The target is the BRO-N domain-containing protein from Faecalibacterium prausnitzii.

Target sequence: MNDLTIFENPDFGRMRSLKIQGEPWFVGKDVAAALGYIKPTDALRKHVDDEDKTISKIGTPYGEQSTIIINESGLYSLMLKSKLTGAKKFKRWITSEVLPSIRKAGAYAMPKATPADDATFERLWVELERKQKFNGYVGQFCNFFGWSRRYYLSGMYNLMKRAGCNVDALTLRMQAATHDYAMSTEQAVIMDEQAFELFCKIAEYGIQRNHIPKTMEEAFL

Starting minibinder sequence: MSKKKRIIEKSKAAWKRFFDRLEELEKENAEEAKEKGMSSEEAQARYAKILRRELAKFFDELARLV

This is the structural model for those sequences.
């Protein structure tokens, strides 16, 4: 019933895919292996939401090979948590070869989480990378000093203002320009390259002077 | 008082001293820039050095709490 399609890439190996109700699904351990996860089953349990994964029998009608399969959203979740040096290369392969090939094979699907074009996907990828890095710094400082998230960020935003980046003014400008009046200061700092760079520079300086250790979550940035 | 509570209380004081000191230095830098006829670029470069110096002192103070 569900035909397997195998994608091959010299950098990432073989990745088994299948179509369920017109939607692309992937063998989860194949994706995790391509992204360099040492423990694929653990990565799938930790990083892929329950709604984005299920168990499927692959290879025979008698169910001899049960394995975790993940949808497109689950694939993106693994990519965003991966420390693979070629993560942008893997993203390109998925978006330029794998997903178009699945769509061309006879089912149009508008995946609800799939970006409309490469520029939109690249922007979303950058914003998610920045969010992970931002949260990594917050975690390092808050765990090390025992501060709340709000306390740390209040001090950082005040410091950024005195360093020439008024984050309150930035947020108001971005809310007006995007018509997103619910946008937070955190979102504005993540989206604005200059503000984000300043935040990171201050955080890195403090980490170096205080010898603040990295957390496990930061290992995936 | 626990070690964690002491660190939080002392670090709050360190943040306050840091920002109070920056406010004083910002006023002094602005007054000196006006008195000496500094360009905007010169005044900004001078303030950047002051900020880096004070930020170093601040993080060094925090390191001593831990």
């Amino acid at each position: 019933m569900n035909d397997l399609t195998i994608f091959e890439n010299p950098d990432f190996g073989r990745m088994r895919s299948l179509k369920i109700q017109g939607e692309p699904w992937f063998v989860g351990k194949d994706v995790a292996a391509a992204l360099g996860y040492i423990k694929p089953t653990d990565a799938l349990r930790k990083h892929v939401d329950d709604e984005d994964k299920t168990i499927s029998k692959i290879g025979t009608p008698y169910g001899e090979q049960s394995t975790i399969i993940i949808n497109e959203s689950g694939l993106y979740s693994l990519m965003l948590k991966s420390k693979l040096t070629g993560a942008k290369k893997f993203k390109r392969w998925i978006t330029s070869e794998v997903l178009p090939s699945i769509r061309k094979a006879g089912a149009y699907a508008m995946p609800k989480a799939t970006p409309a074009d490469d520029a939109t996907f690249e922007r979303l990828w950058v914003e998610l990378e920045r969010k992970q890095k931002f949260n990594g710094y917050v975690g390092q400082f808050c765990n090390f000093f025992g501060w709340s998230r709000r306390y740390y960020l209040s001090g950082m935003y005040n410091l950024m203002k005195r360093a020439g980046c008024n984050v309150d003014a930035l947020t108001l400008r971005m809310q007006a320009a995007t018509h997103d009046y619910a946008m937070s200061t955190e979102q504005a700092v993540i989206m604005d390259e200059q503000a984000f760079e300043l935040f990171c520079k201050i955080a890195e300086y403090g980490i170096q002077r205080n010898h603040i250790p990295k957390t496990m979550e930061e290992a995936f940035l | 008082m626990s070690k964690k509570k002491r660190i939080i209380e002392k670090s709050k004081a360190a943040w306050k001293r840091f920002f109070d000191r920056l406010e004083e230095l910002e006023k002094e830098n602005a007054e000196e820039a006006k008195e000496k006829g500094m360009s905007s670029e010169e005044a900004q470069a001078r303030y950047a050095k002051i900020l880096r110096r004070e930020l170093a002192k601040f993080f060094d103070e925090l390191a001593r709490l831990v």

All structures and binding outcomes here are computed predictions, untested by experiment.

## Variant 1: positions 48 and 52

The binder's second helix takes asparagine in place of Ala48 and tryptophan in place of Arg52. Ala48 has no lasting contact with the target, and Arg52 only grazes the target's Tyr205.

Predicted affinity is higher than for the starting design, and this variant becomes the baseline. Trp52 lies against the target's Lys201, Ile202 and Tyr205, while Asn48 just reaches its Arg162 and Ala163. Binder residues Ile7 and Leu51 also gain packing. The broad indole ring probably suits this largely nonpolar patch, though the paired edits cannot be credited separately here.

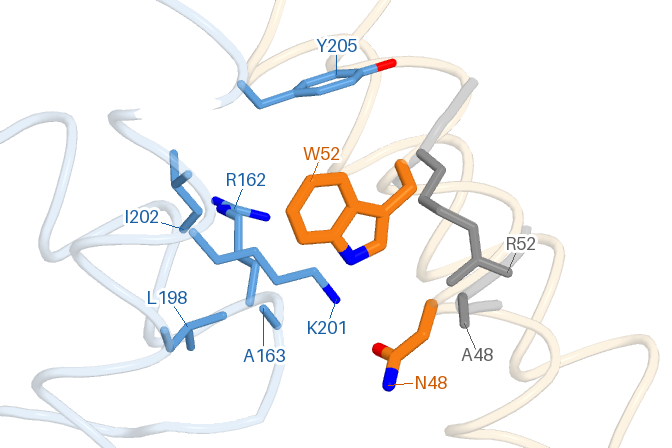
Tryptophan in place of Arg52 and asparagine in place of Ala48, with old side chains gray, new ones orange, and target residues, including Arg162 and Tyr205, blue. Throughout, dashed lines are the polar contacts of just the one model drawn; the text counts only contacts that most of the models share.

## Variant 2: positions 59 and 62

The edits are aspartate in place of Phe59 and glutamine in place of Leu62. In the second helix, Phe59 rests on the target's Tyr205, Gly206 and Arg209, and Leu62 on its Phe145 and Trp147.

Predicted binding is far weaker, and the baseline stands. The binder cannot be placed reliably, so there are no new contacts to read. Putting polar groups against an aromatic surface likely costs much of the hydrophobic burial.

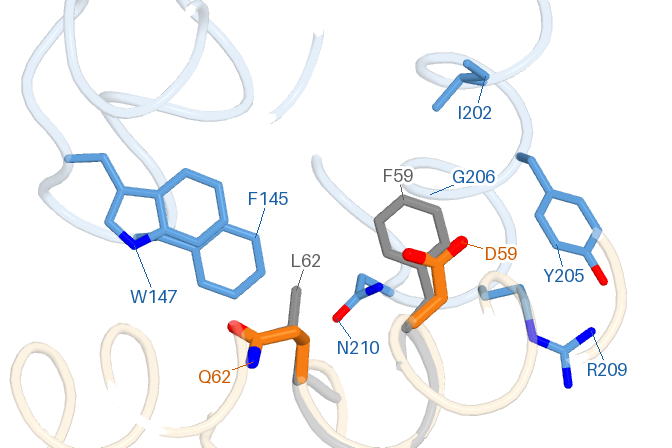
Aspartate in place of Phe59 and glutamine in place of Leu62, overlaid on the earlier design's pose near target residues Phe145, Trp147 and Tyr205.

## Variant 3: position 59

Glutamine in place of Phe59 is the only edit, removing the ring that covers the target's Tyr205, Gly206 and Arg209.

The modelled interface deteriorates, so Phe59 stays. Glutamine reaches the same residues and hydrogen-bonds to the target's Asn210. A polar amide apparently cannot replace a flat hydrophobic face, even with the same neighbours.

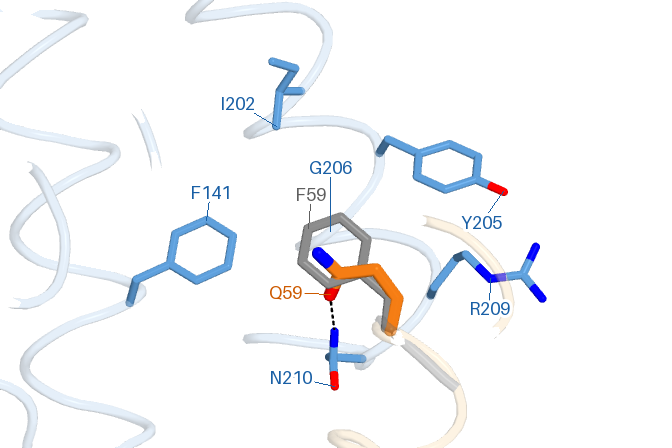
Glutamine in place of Phe59, beside target residues Tyr205, Gly206, Arg209 and Asn210.

## Variant 4: positions 26 and 51

This variant has aspartate in place of Glu26 and methionine in place of Leu51. Glu26, in the first helix, forms a salt bridge with the target's Arg162; Leu51, in the second, touches the target's Leu159, Arg162 and Ala163.

The predicted effect is strongly negative, and neither edit is kept. Asp26 has no stable target contact, presumably because it is too short, and Met51 retains only Leu159 and Ala163. Both positions let go of Arg162, and either loss could matter.

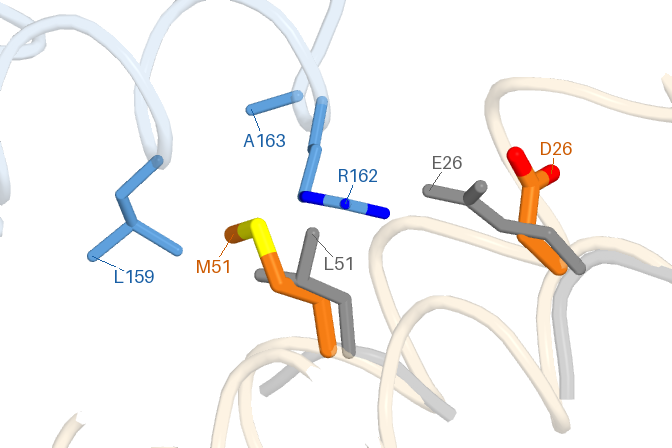
Methionine in place of Leu51 and aspartate in place of Glu26, with target residues Leu159, Arg162 and Ala163.

## Variant 5: positions 7 and 60

Methionine goes in place of Ile7, which touches the target's Phe145 from the first helix. Tyrosine goes in place of Asp60, a second-helix salt-bridge partner of the target's Arg209.

Predicted affinity is much lower, leaving the baseline unchanged. Met7 still meets Phe145, but Tyr60 finds no consistent partner, and the binder's Leu51 slips off the target's Arg162. The lost charge pair is a plausible cause, though it is not isolated.

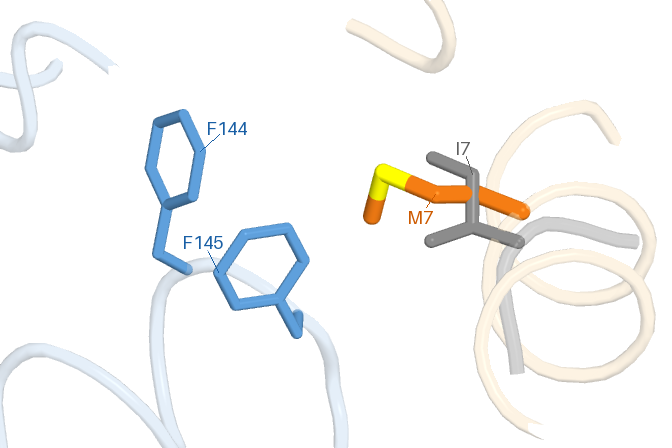
Methionine in place of Ile7, near target residues Phe144 and Phe145.

## Variant 6: positions 7 and 51

Leucine in place of Ile7 accompanies aspartate in place of Leu51. Ile7 contacts the target's Phe145, and Leu51 sits against its Leu159, Arg162 and Ala163.

By the model, this variant is far less likely to bind, and it is dropped. No dependable bound arrangement emerges. Burying a carboxylate beside Leu159 seems more disruptive than exchanging isoleucine for leucine, even with an arginine nearby, but both edits may contribute.

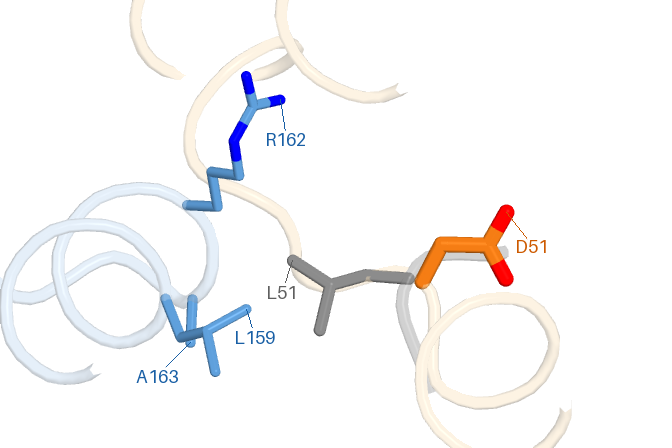
Aspartate in place of Leu51, with target residues Leu159, Arg162 and Ala163.

## Variant 7: positions 19 and 56

The edits are alanine in place of Phe19, in the first helix, and leucine in place of Ala56, in the second. Phe19 spans the target's Gly155, Asn158, Leu159 and Arg162; Ala56 meets its Tyr205 and Arg209.

The modelled interface deteriorates sharply, and the baseline holds. Ala19 only brushes Arg162, while Leu56 reaches nothing new. The binder's Gln44 gains a hydrogen bond, but its Ile7, Leu51 and Leu55 lose packing. A gap at 19, crowding at 56, or both may unsettle the helices.

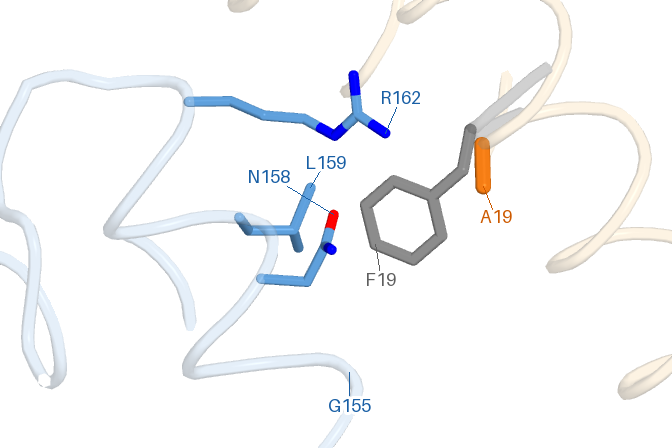
Alanine in place of Phe19, facing target residues Gly155, Asn158, Leu159 and Arg162.

## Variant 8: positions 8 and 19

The first helix takes arginine in place of Ile8 and methionine in place of Phe19. Ile8 touches Gly146 in a target loop, and Phe19 covers the target's Gly155, Asn158, Leu159 and Arg162.

Predicted binding is stronger, and both edits join the baseline. Arg8 keeps Gly146, and Met19 keeps Asn158 and Arg162. The binder's Lys12 now reaches the target's Trp147, its Trp15 reaches Leu159, and its Gln44 hydrogen-bonds to the Arg162 backbone, while its Leu55, Leu62 and Val66 lose some packing. Flexible methionine may let neighbours settle differently, but the arginine could equally be responsible.

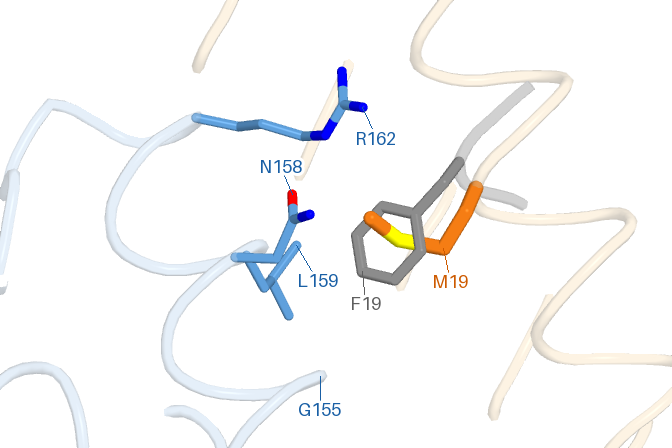
Methionine in place of Phe19, facing target residues Gly155, Asn158, Leu159 and Arg162.

## Variant 9: positions 12 and 44

This variant carries phenylalanine in place of Lys12 and glutamate in place of Gln44. Lys12, in the first helix, lies along the target's Trp147 and Tyr151; Gln44, in the second, hydrogen-bonds to the backbone of the target's Arg162.

Predicted affinity is lower, so both edits are discarded. Phe12 keeps the same partners, but Glu44 disengages, and the binder's Asn48 loses the target's Ala163. Glutamate cannot donate a hydrogen bond to a backbone carbonyl as glutamine can, which may explain the decline.

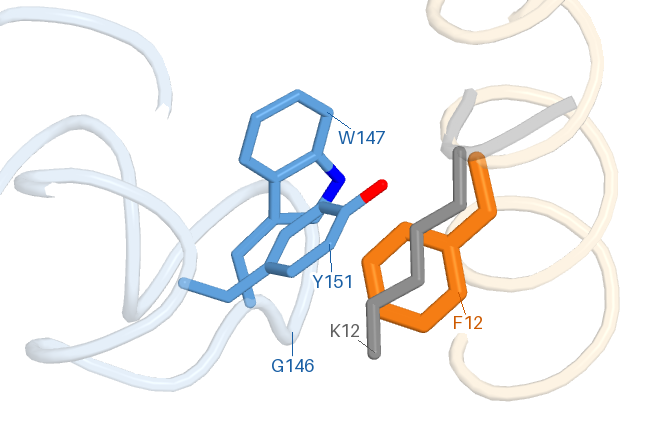
Phenylalanine in place of Lys12, beside target residues Gly146, Trp147 and Tyr151.

## Variant 10: positions 23 and 63

Glutamine goes in place of Glu23, which skims the target's Arg162 from the first helix. Tyrosine goes in place of Ala63, which makes a backbone hydrogen bond to the target's Asn210 from the second.

Predicted binding is essentially unchanged, and the baseline is retained. Gln23 remains marginal, while Tyr63 reaches the target's Phe144, Phe145, Gly206, Asn210 and Ile212. Nearby packing shifts, with the binder's Phe59 losing the target's Arg209, so gains and losses may cancel.

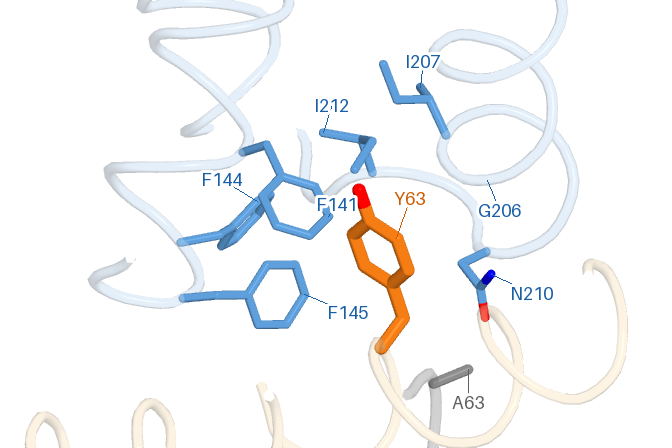
Tyrosine in place of Ala63, among target residues including Phe144, Phe145, Asn210 and Ile212.

## Variant 11: position 22

The single edit is phenylalanine in place of Leu22, a first-helix residue resting against the target's Arg162.

The predicted effect is negative, and Leu22 stays. Phe22 still touches Arg162, but the binder residues around that arginine rearrange: Glu23 gains a salt bridge, Tyr47 trades packing for a hydrogen bond, and Gln44 loses its hydrogen bond. The larger ring probably disturbs an already crowded site.

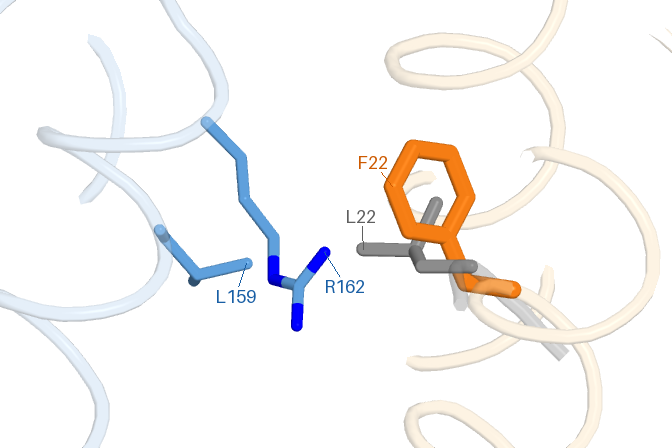
Phenylalanine in place of Leu22, near target residues Leu159 and Arg162.

## Variant 12: positions 19 and 62

Tyrosine in place of Met19 is paired with isoleucine in place of Leu62. Met19 touches the target's Asn158 and Arg162, and Leu62 its Phe141 and Phe145.

The design is much less likely to bind, by the model, and is set aside. Its placement is too uncertain for contacts to explain why. Since phenylalanine fits at 19 in earlier baselines, tyrosine's hydroxyl is one suspect; isoleucine's branching close to the helix backbone is another.

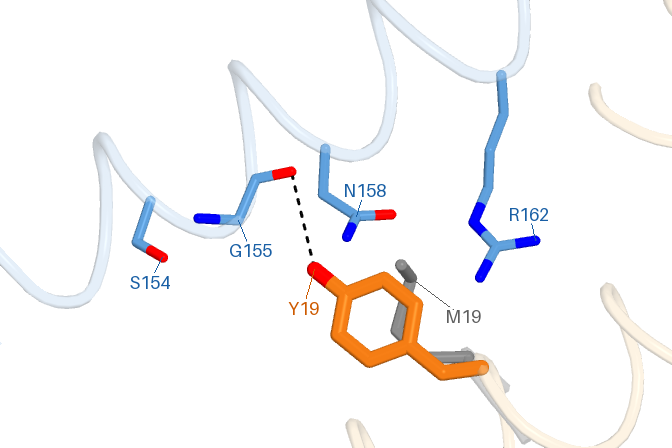
Tyrosine in place of Met19, with target residues Ser154, Gly155, Asn158 and Arg162.

## Variant 13: position 56

The second helix takes glycine in place of Ala56, which touches the target's Tyr205.

The modelled interface improves, and Gly56 enters the baseline. Glycine makes only glancing contact with the target's Tyr205 and Arg209, but the binder's Leu55 now settles against Tyr205 and its Ala63 against the target's Asn210. Although glycine usually destabilizes helices, removing the methyl group may let this one sit closer.

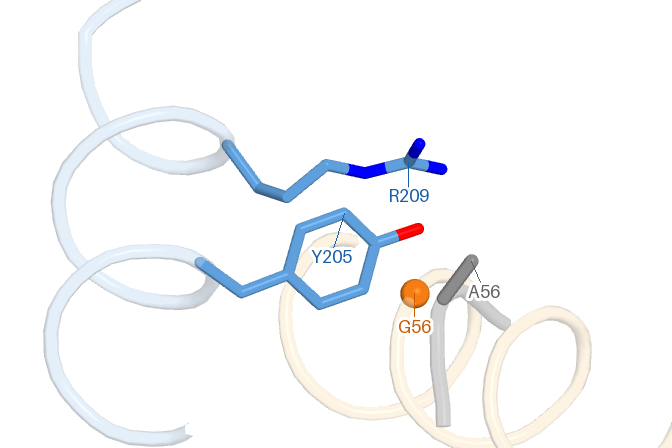
Glycine in place of Ala56, opposite target residues Tyr205 and Arg209.

## Variant 14: position 15

The edit is glutamine in place of Trp15, which stretches from the first helix across the target's Trp147, Tyr151, Gly155 and Leu159.

Predicted affinity is far lower, so Trp15 is kept. Gln15 holds only Tyr151, with a hydrogen bond. The binder's Met19 shifts onto Leu159, while its Leu51 and Leu55 lose that residue. The hydrogen bond seems poor compensation for the surface the indole buries.

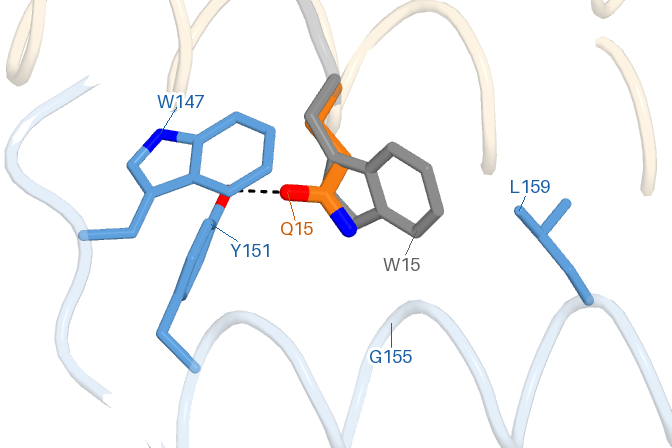
Glutamine in place of Trp15, with target residues Trp147, Tyr151, Gly155 and Leu159.

## Variant 15: positions 15 and 19

Glutamine in place of Trp15 now comes with phenylalanine in place of Met19. In the baseline, Trp15 covers the target's Trp147, Tyr151, Gly155 and Leu159, and Met19 its Asn158 and Arg162.

Predicted binding is weaker than the baseline's, though less severely than with glutamine alone, and neither edit is adopted. Gln15 again holds only Tyr151, while Phe19 adds Gly155 and Leu159 to methionine's partners. Its ring probably fills part of the space that tryptophan vacates.

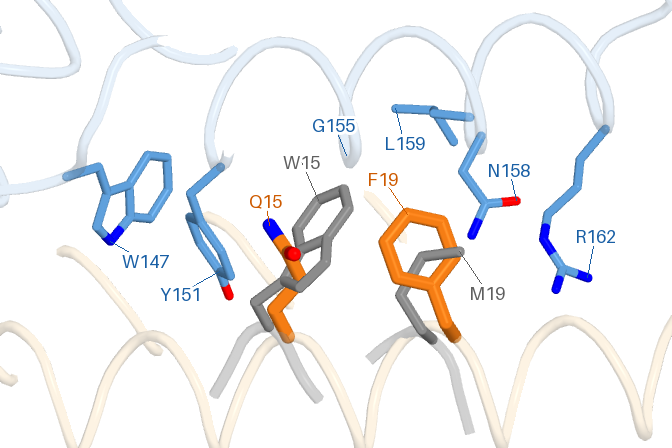
Glutamine in place of Trp15 and phenylalanine in place of Met19, near target residues Tyr151, Gly155, Leu159 and Arg162.

## Variant 16: positions 18 and 26

The first helix receives tyrosine in place of Phe18 and arginine in place of Glu26. Phe18 contacts the target's Leu159, and Glu26 pairs with its Arg162.

The predicted effect is heavily negative, and the baseline remains. The model finds no trustworthy binding position. Arg26 would turn attraction to Arg162 into repulsion, and Tyr18 might bury an unpaired hydroxyl; their shares are unknown.

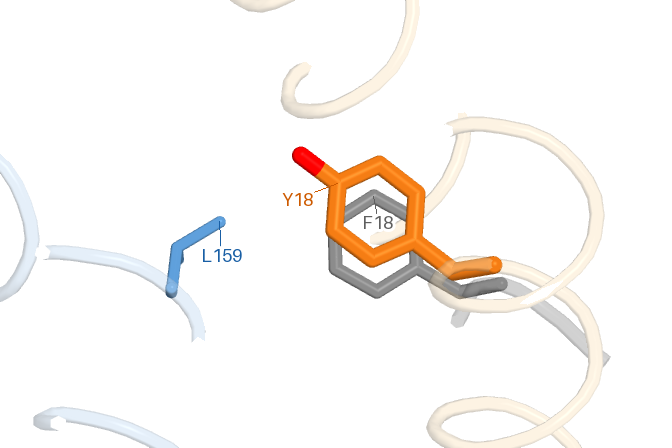
Tyrosine in place of Phe18, beside the target's Leu159.

## Variant 17: positions 19 and 66

The edits are phenylalanine in place of Met19 and aspartate in place of Val66. Met19 meets the target's Asn158 and Arg162, while Val66, the binder's last residue, touches the target's Phe144.

The modelled interface deteriorates markedly, and both edits are dropped. Phe19 adds the target's Gly155 and Leu159, but Asp66 leaves Phe144, and the binder's Lys12 and Asn48 lose contacts. A charge likely suits Phe144 poorly, although phenylalanine may also fit less well than methionine beside the binder's Trp15.

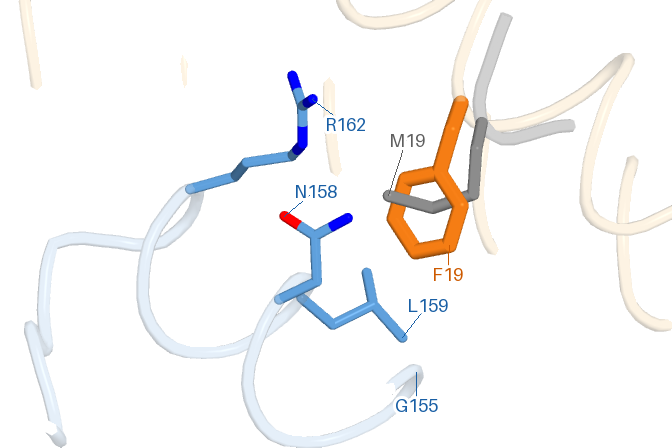
Phenylalanine in place of Met19, facing target residues Gly155, Asn158, Leu159 and Arg162.

## Variant 18: position 52

Arginine in place of Trp52 restores the starting residue where tryptophan lies against the target's Lys201, Ile202 and Tyr205.

Predicted binding is much weaker, and Trp52 stays. Arg52 scarcely reaches Tyr205. This reversal isolates position 52 and supports the inference that covering this patch contributes substantially.

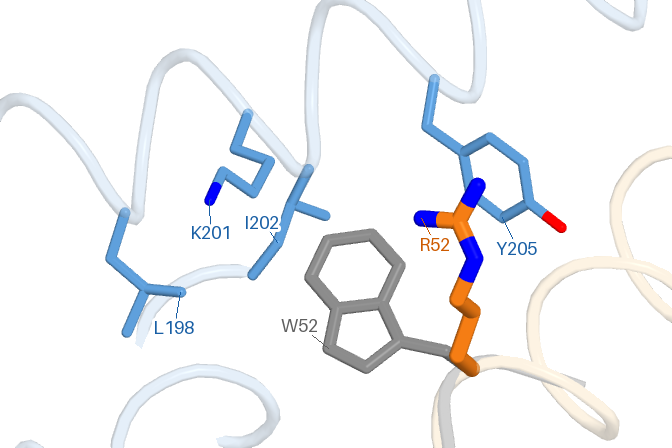
Arginine in place of Trp52, with target residues Leu198, Lys201, Ile202 and Tyr205.

## The final design and what the predictions favor

The best design is variant 13, with far higher predicted affinity than the start and a confidently modelled interface. It carries arginine in place of Ile8, methionine in place of Phe19, asparagine in place of Ala48, tryptophan in place of Arg52 and glycine in place of Ala56.

Final sequence: MSKKKRIREKSKAAWKRFMDRLEELEKENAEEAKEKGMSSEEAQARYNKILWRELGKFFDELARLV

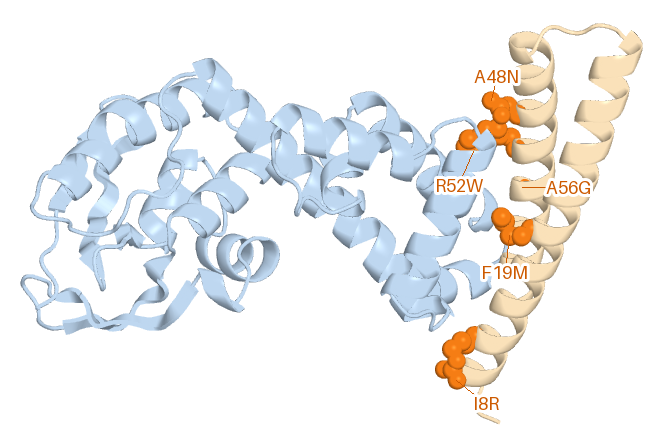
The whole final complex, with the target pale blue, the binder pale orange, and side chains that differ from the start as orange spheres.

The predictions favor large aromatic side chains at three binder positions, each supported by a single edit: Trp15 over the target's Trp147, Tyr151, Gly155 and Leu159; Trp52 over its Lys201, Ile202 and Tyr205; and Phe59 over its Tyr205, Gly206 and Arg209. Nearby, less bulk can be preferable, with glycine favored over alanine at 56 and leucine over phenylalanine at 22.

Paired edits give less certain support for nonpolar residues at binder positions 18, 51, 62 and 66, and for methionine at 19 when Trp15 is present. They also favor keeping the binder's Glu26 and Asp60 opposite the target's Arg162 and Arg209, and a hydrogen-bond donor at 44 for the Arg162 backbone.

The predictions disfavor polar or charged replacements on the hydrophobic face, broken salt bridges and extra bulk around the target's Arg162. A side chain that simply touches more of the target, like tyrosine at 63, need not raise predicted affinity.